# Substitutions in a minibinder against cytochrome c6

The target is chloroplastic cytochrome c6 from Chlamydomonas reinhardtii.

Target sequence: ADLALGAQVFNGNCAACHMGGRNSVMPEKTLDKAALEQYLDGGFKVESIIYQVENGKGAMPAWADRLSEEEIQAVAEYVFKQATDAAWKY

Starting binder sequence: SPKFRVRILGMNQNALVLEVYDEKNERWVVMFFLRKDGSVADGQITNMDKGEPTRKISKSFLKGLSFRGLSDEEIIERVQKFLEKIEDEYLQ

In silico complex, binder last:
Amino acid sequence: ADLALGAQVFNGNCAACHMGGRNSVMPEKTLDKAALEQYLDGGFKVESIIYQVENGKGAMPAWADRLSEEEIQAVAEYVFKQATDAAWKY
Amino acid sequence: SPKFRVRILGMNQNALVLEVYDEKNERWVVMFFLRKDGSVADGQITNMDKGEPTRKISKSFLKGLSFRGLSDEEIIERVQKFLEKIEDEYLQ
């Protein structure tokens, strides 16, 4: 996993809505483990995060045409690790 | 009282995300993707109350739109005017 790339992609792209693992658009749908388990289609796994980043959902834009496959893989792994480790600060 | 009540939900060099309430008190989310010079490269709008699909804002409406160097208050005012411009097409 390229966690440094993942963090860089997150802070440059995702943090507009997801700063600190939160969600400014739908506050209950945070990026912590419990919320991802409850709300992420496919459950709490890297491939489910990849799918949602690629395709978007509701107001979350699709990123497949904006980020490389490497960048999407890296940010999905970063989010997964942050949630697994309870490392979000908010 | 303005026609559209606008709040910034998030902003960085790459994106500006806004919450909008219209006169019917329906909640919309507008997202602008920003170029490095602060001009708008792309935009999308979603009605959060109706569950309708996100719509891409036509590039013709985005031409010339920039938020470079603006305070939060100035951004909100510019977005309010922009929303009036696109209202007939996107905010029905």

All structures and outcomes here are computed predictions, and none is measured in an experiment.

## Trial 1: R to I at position 27, F to Y at 33, Q to S at 44, T to Y at 54

Together, these substitutions are predicted to impair binding severely relative to the template, meaning the best design so far, here the starting binder. In the template, binder R27, Q44 and T54 hydrogen-bond to the backbone of target V25, A59 and G58, respectively, while binder F33 rests against target P61, W63 and R66. The variant cannot be placed reliably on the target, so its contacts are unknown and no single substitution can be blamed.

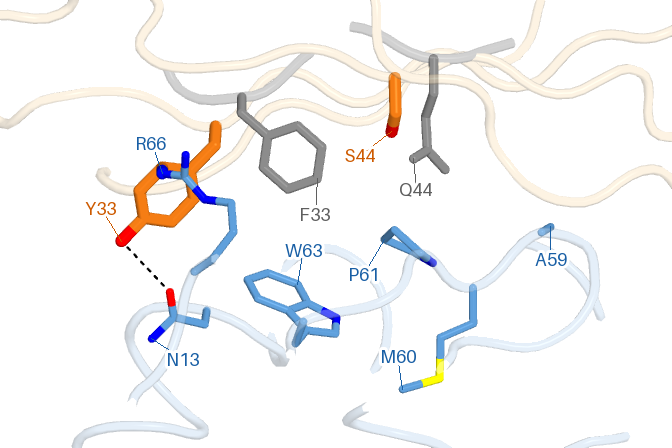
F to Y at position 33 and Q to S at 44, with old side chains gray, new ones orange and target residues, including A59, P61, W63 and R66, blue. Dashes in these pictures mark polar contacts in a single prediction; a bond that most other predictions lack is treated as absent in the text.

## Trial 2: N to T at position 12

Threonine in this binder loop is predicted to improve binding. The asparagine only grazes the target, whereas threonine hydrogen-bonds to the backbone of target G12 and packs against helical G12, A15 and A16. Nearby, binder N14 gains hydrogen bonds to target G12 and N13, although binder L9 loses one to target S24. The short, branched side chain probably seats the loop more snugly. This variant becomes the template.

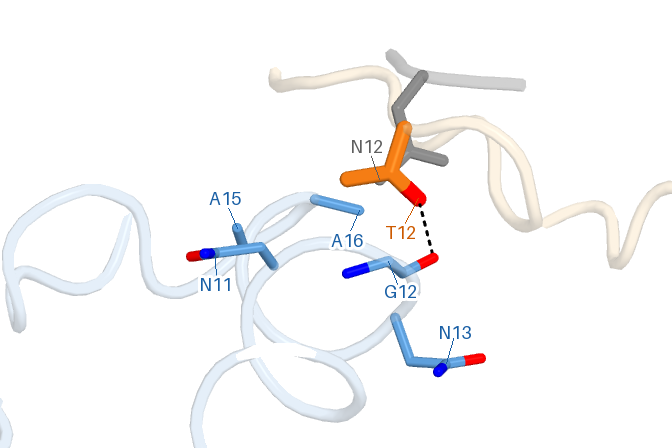
N to T at position 12, beside target G12, A15 and A16.

## Trial 3: T to S at position 54

Predicted binding is essentially unchanged with serine here. Both side chains hydrogen-bond to the backbone of target G58, suggesting that threonine's extra methyl group adds little in this binder loop. The template keeps T54.

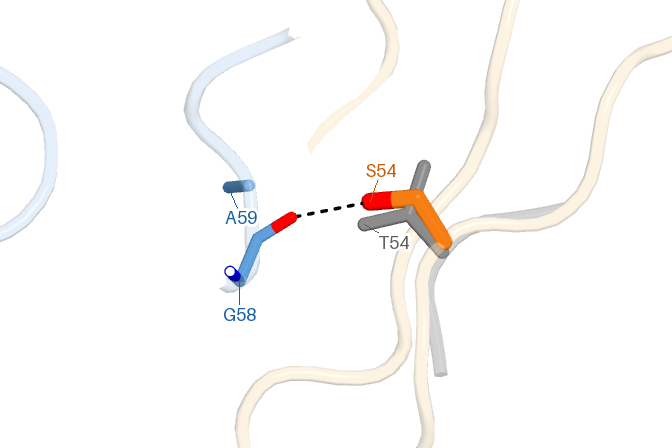
T to S at position 54, with target G58 and A59.

## Trial 4: T to Y at position 12

This substitution is predicted to impair binding greatly. Tyrosine still touches target A15 and A16 and reaches M19, but gives up the hydrogen bond and packing with G12. Binder N14 also loses part of its contact with that glycine. The ring is probably too bulky to let the loop lie close to the target helix, and T12 stays.

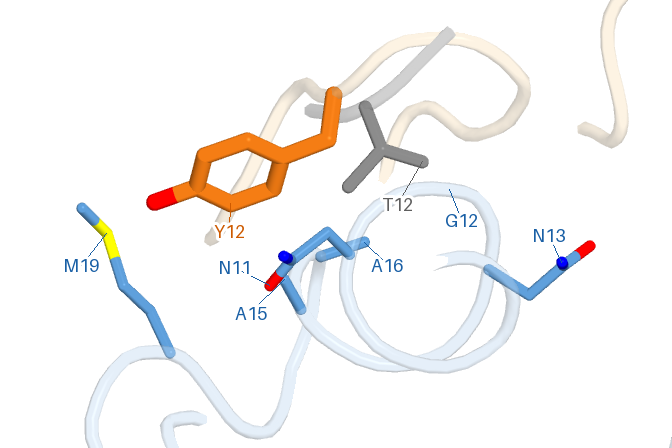
T to Y at position 12, near target G12, A15, A16 and M19.

## Trial 5: R to K at position 27, M to Y at 31, Q to V at 44, T to Q at 54

The combination is predicted to impair binding sharply. Binder K27 and V44 lack their predecessors' hydrogen bonds to the backbone of target V25 and A59, and the salt bridge from binder D42 to target R66 disappears. New hydrogen bonds, from binder Y31 to target N13 and binder Q54 to target M60, apparently do not compensate. The individual effects cannot be separated, and nothing is carried forward.

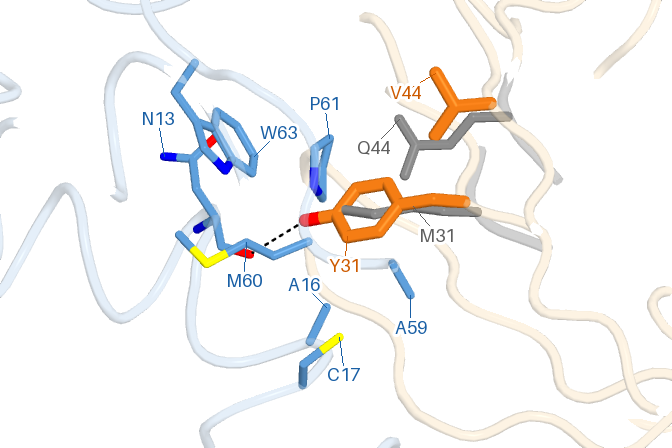
M to Y at position 31 and Q to V at 44, with target N13, C17, A59, P61 and W63.

## Trial 6: T to L at position 54

Leucine leaves predicted binding about where it is. It loses threonine's hydrogen bond to target G58 and only brushes the target loop from G58 to P61. That bond therefore seems dispensable, perhaps because water can satisfy the backbone equally well. The template is unchanged.

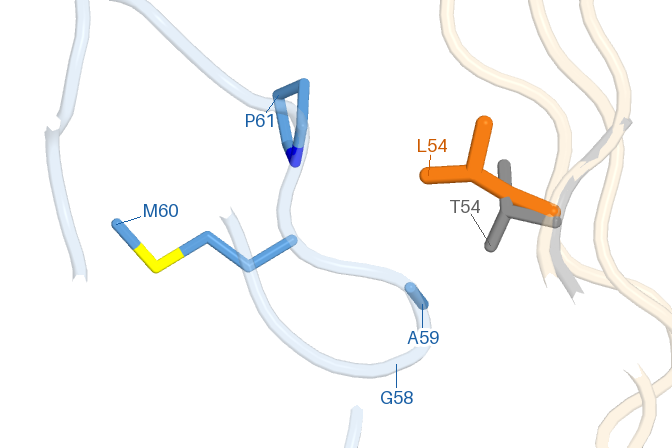
T to L at position 54, alongside target G58 through P61.

## Trial 7: F to Y at position 61, R to E at 78, V to I at 79, Q to R at 80

These substitutions are predicted to impair binding slightly and are not kept. Binder position 61 lies in a loop and the others in a helix, and none holds a consistent target contact before or after. Binder M31 loses its contact with target W63, but the contacts offer no clear explanation.

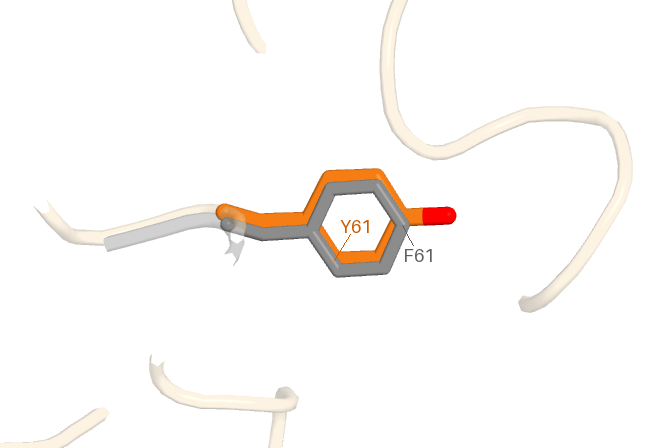
F to Y at position 61, with no target residue near enough to draw.

## Trial 8: T to N at position 12, W to F at 28, T to L at 46, D to E at 72

This set is predicted to impair binding heavily, so the template stands. Binder N12 hydrogen-bonds to the backbone of target N11 instead of G12 and lacks threonine's packing, while binder N14 loses contacts with target G12 and N13. Binder L46 touches target A59 as threonine does, and binder positions 28 and 72 stay off the interface. Position 12 is the likeliest cause, though it is not isolated here.

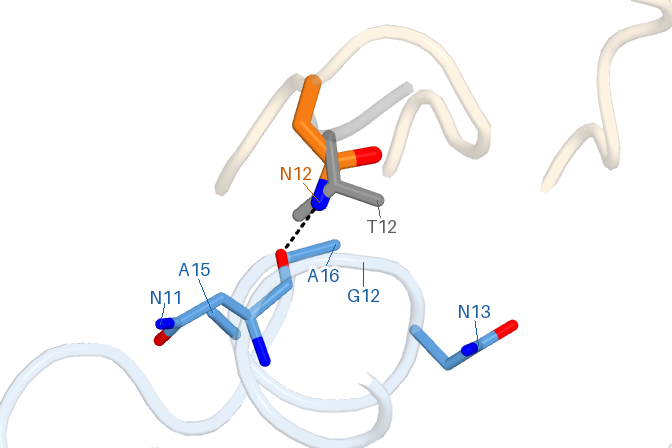
T to N at position 12, beside target N11, G12 and N13.

## Trial 9: L to N at position 9, T to Q at 12, A to F at 15, T to M at 54

Made together, these substitutions are predicted to impair binding by a large margin. Binder Q12 moves its hydrogen bond to the backbone of target N11, and binder N14 loses its hold on target G12. Binder N9 hydrogen-bonds to target S24 but lacks leucine's contact with V25, and binder M54 barely reaches target G58. Binder F15 adds packing against target A16, P61 and W63. Disruption around target G12 may outweigh that gain, though any of the substitutions could contribute. None is kept.

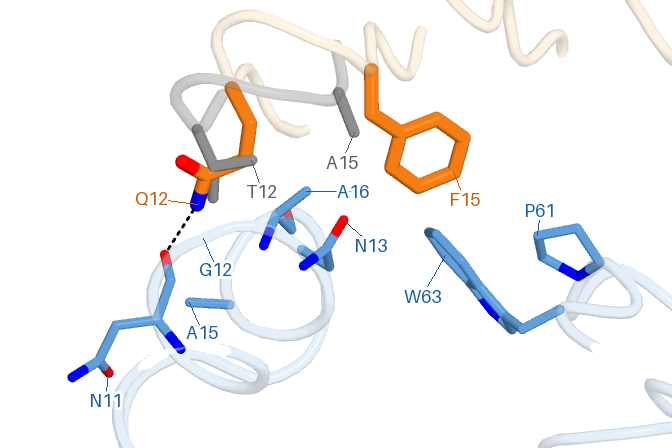
T to Q at position 12 and A to F at 15, with target N11, G12, A16, P61 and W63.

## Trial 10: T to N at position 12, Q to K at 13, M to I at 31, T to F at 46

This variant is predicted to impair binding and is set aside. Binder N12 keeps a hydrogen bond to target G12 but lacks threonine's packing, and binder N14 again loses contacts. Binder K13 gives up a faint touch on target G12, binder I31 meets target P61 but not W63, and binder F46 adds contact with target G58. The result fits a need for close packing at position 12, without proving it.

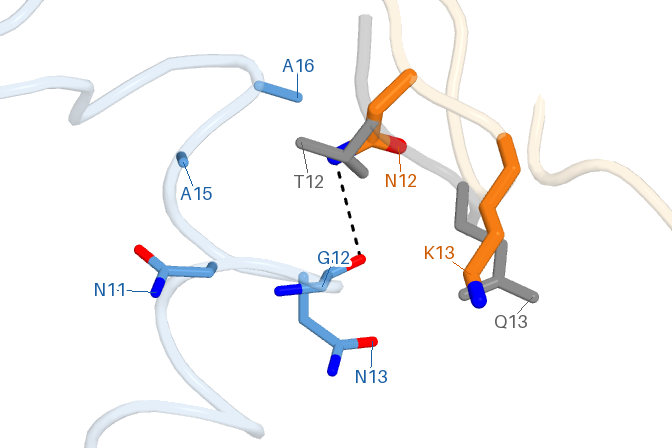
T to N at position 12 and Q to K at 13, near target G12, A15 and A16.

## Trial 11: Q to F at position 44

On its own, phenylalanine at this strand position is predicted to impair binding. The ring preserves glutamine's contact with target P61 but cannot replace its hydrogen bond to the backbone of target A59. This part of the target seems to need a polar partner as well as packing. The template retains Q44.

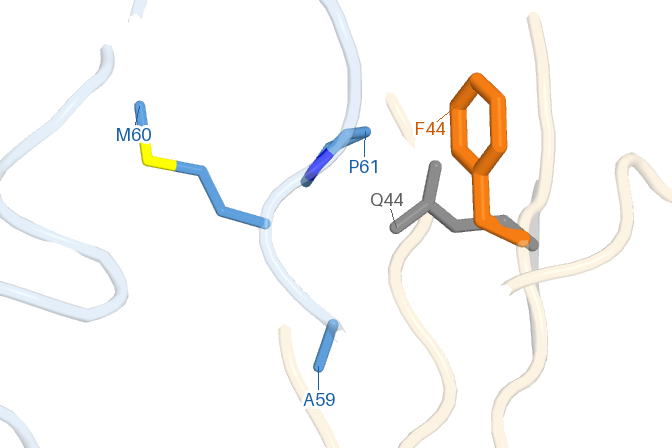
Q to F at position 44, with target A59, M60 and P61.

## Trial 12: A to V at position 15

The change to valine is predicted to improve binding. From its binder strand, alanine scarcely reaches target N13 and A16, while valine packs against both. Its extra methyl groups probably fill a small gap, and its branched shape generally suits a strand. Binder M31 loses contact with target W63, evidently a tolerable loss. V15 joins T12 in the template.

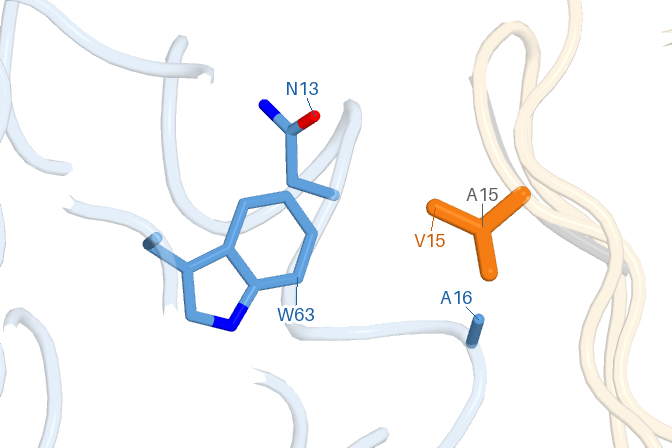
A to V at position 15, beside target N13, A16 and W63.

## Trial 13: M to G at position 11

Removing this loop side chain has no appreciable effect on predicted binding. Methionine and glycine both make only glancing contact with target A16, so there is probably little to lose, although binder V15 no longer packs against target N13. The template keeps M11.

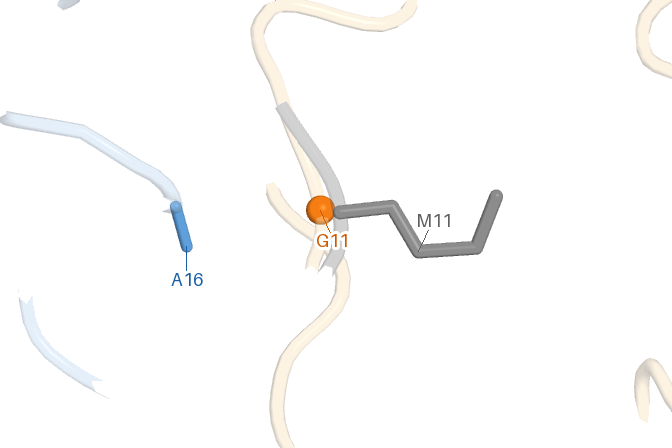
M to G at position 11, near target A16.

## Trial 14: V to P at position 17, M to I at 31, E to R at 73, D to E at 88

As a group, these substitutions are predicted to improve binding. On the binder strands, P17 retains valine's contacts with target A16 and C17, and I31 retains methionine's with target P61. Binder R73 and E88 sit in the helix without steady target contact. Elsewhere, binder L9 regains its backbone hydrogen bond to target S24 and binder V29 its contact with target A59, while binder L9 and M48 lose packing against target V25. Less flexible side chains at 17 and 31 might help, but the contacts do not settle the cause. All four substitutions enter the template.

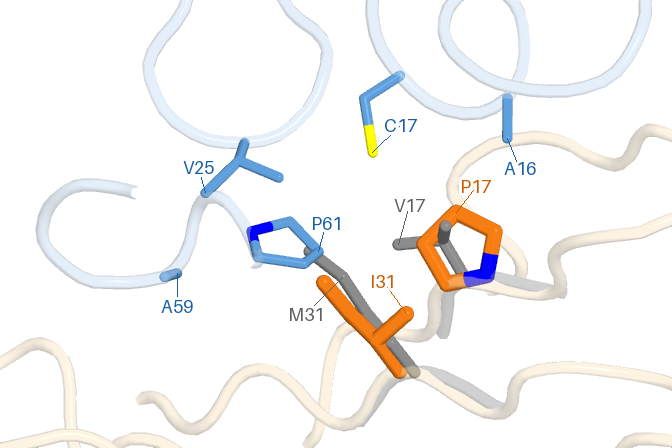
V to P at position 17 and M to I at 31, with target A16, C17 and P61.

## Trial 15: T to I at position 54

Isoleucine is predicted neither to improve nor to impair binding. It exchanges the hydrogen bond to target G58 for packing against G58 and A59, apparently an even trade. The template keeps T54.

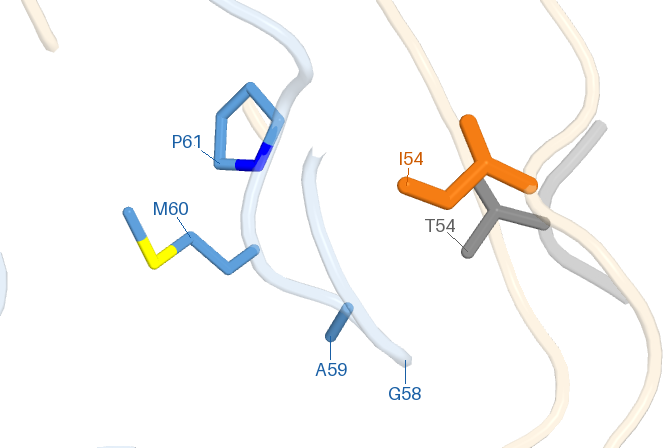
T to I at position 54, alongside target G58 and A59.

## The design with N to T at position 12, A to V at 15, V to P at 17, M to I at 31, E to R at 73 and D to E at 88

The best design overall comes from trial 14. Its six substitutions together are predicted to improve binding greatly over the start, and its interface is modelled with confidence.

Final binder sequence: SPKFRVRILGMTQNVLPLEVYDEKNERWVVIFFLRKDGSVADGQITNMDKGEPTRKISKSFLKGLSFRGLSDREIIERVQKFLEKIEEEYLQ

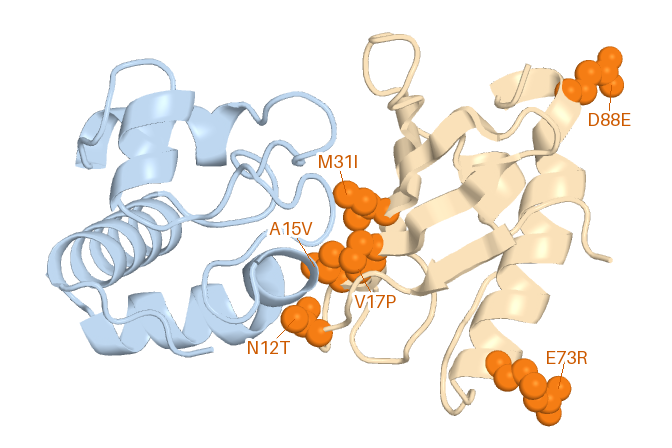
The whole final complex, with the target pale blue, the binder pale orange and side chains that differ from the start as orange spheres.

## What the target wants from a binder

Against the target's helical patch from G12 to C17, the predictions favor compact side chains. Binder T12 combines a hydrogen bond to the target backbone with close packing, N14 adds hydrogen bonds, and V15 supplies modest nonpolar bulk. Binder P17 covers target A16 and C17, though it and I31 are favored only as part of a group.

Along the target's loops, the predictions favor glutamine at binder position 44, bonded to the backbone of target A59. The best design also keeps nonpolar binder I31 and F33 against target P61, acidic binder D42 paired with target R66, and binder R27 bonded to target V25, although none of these is tested alone. Binder position 54 is permissive, accepting threonine, serine, leucine or isoleucine about equally.

The predictions argue against tyrosine or asparagine at binder position 12, phenylalanine at 44, and combinations that give up several polar contacts with the target's loops at once.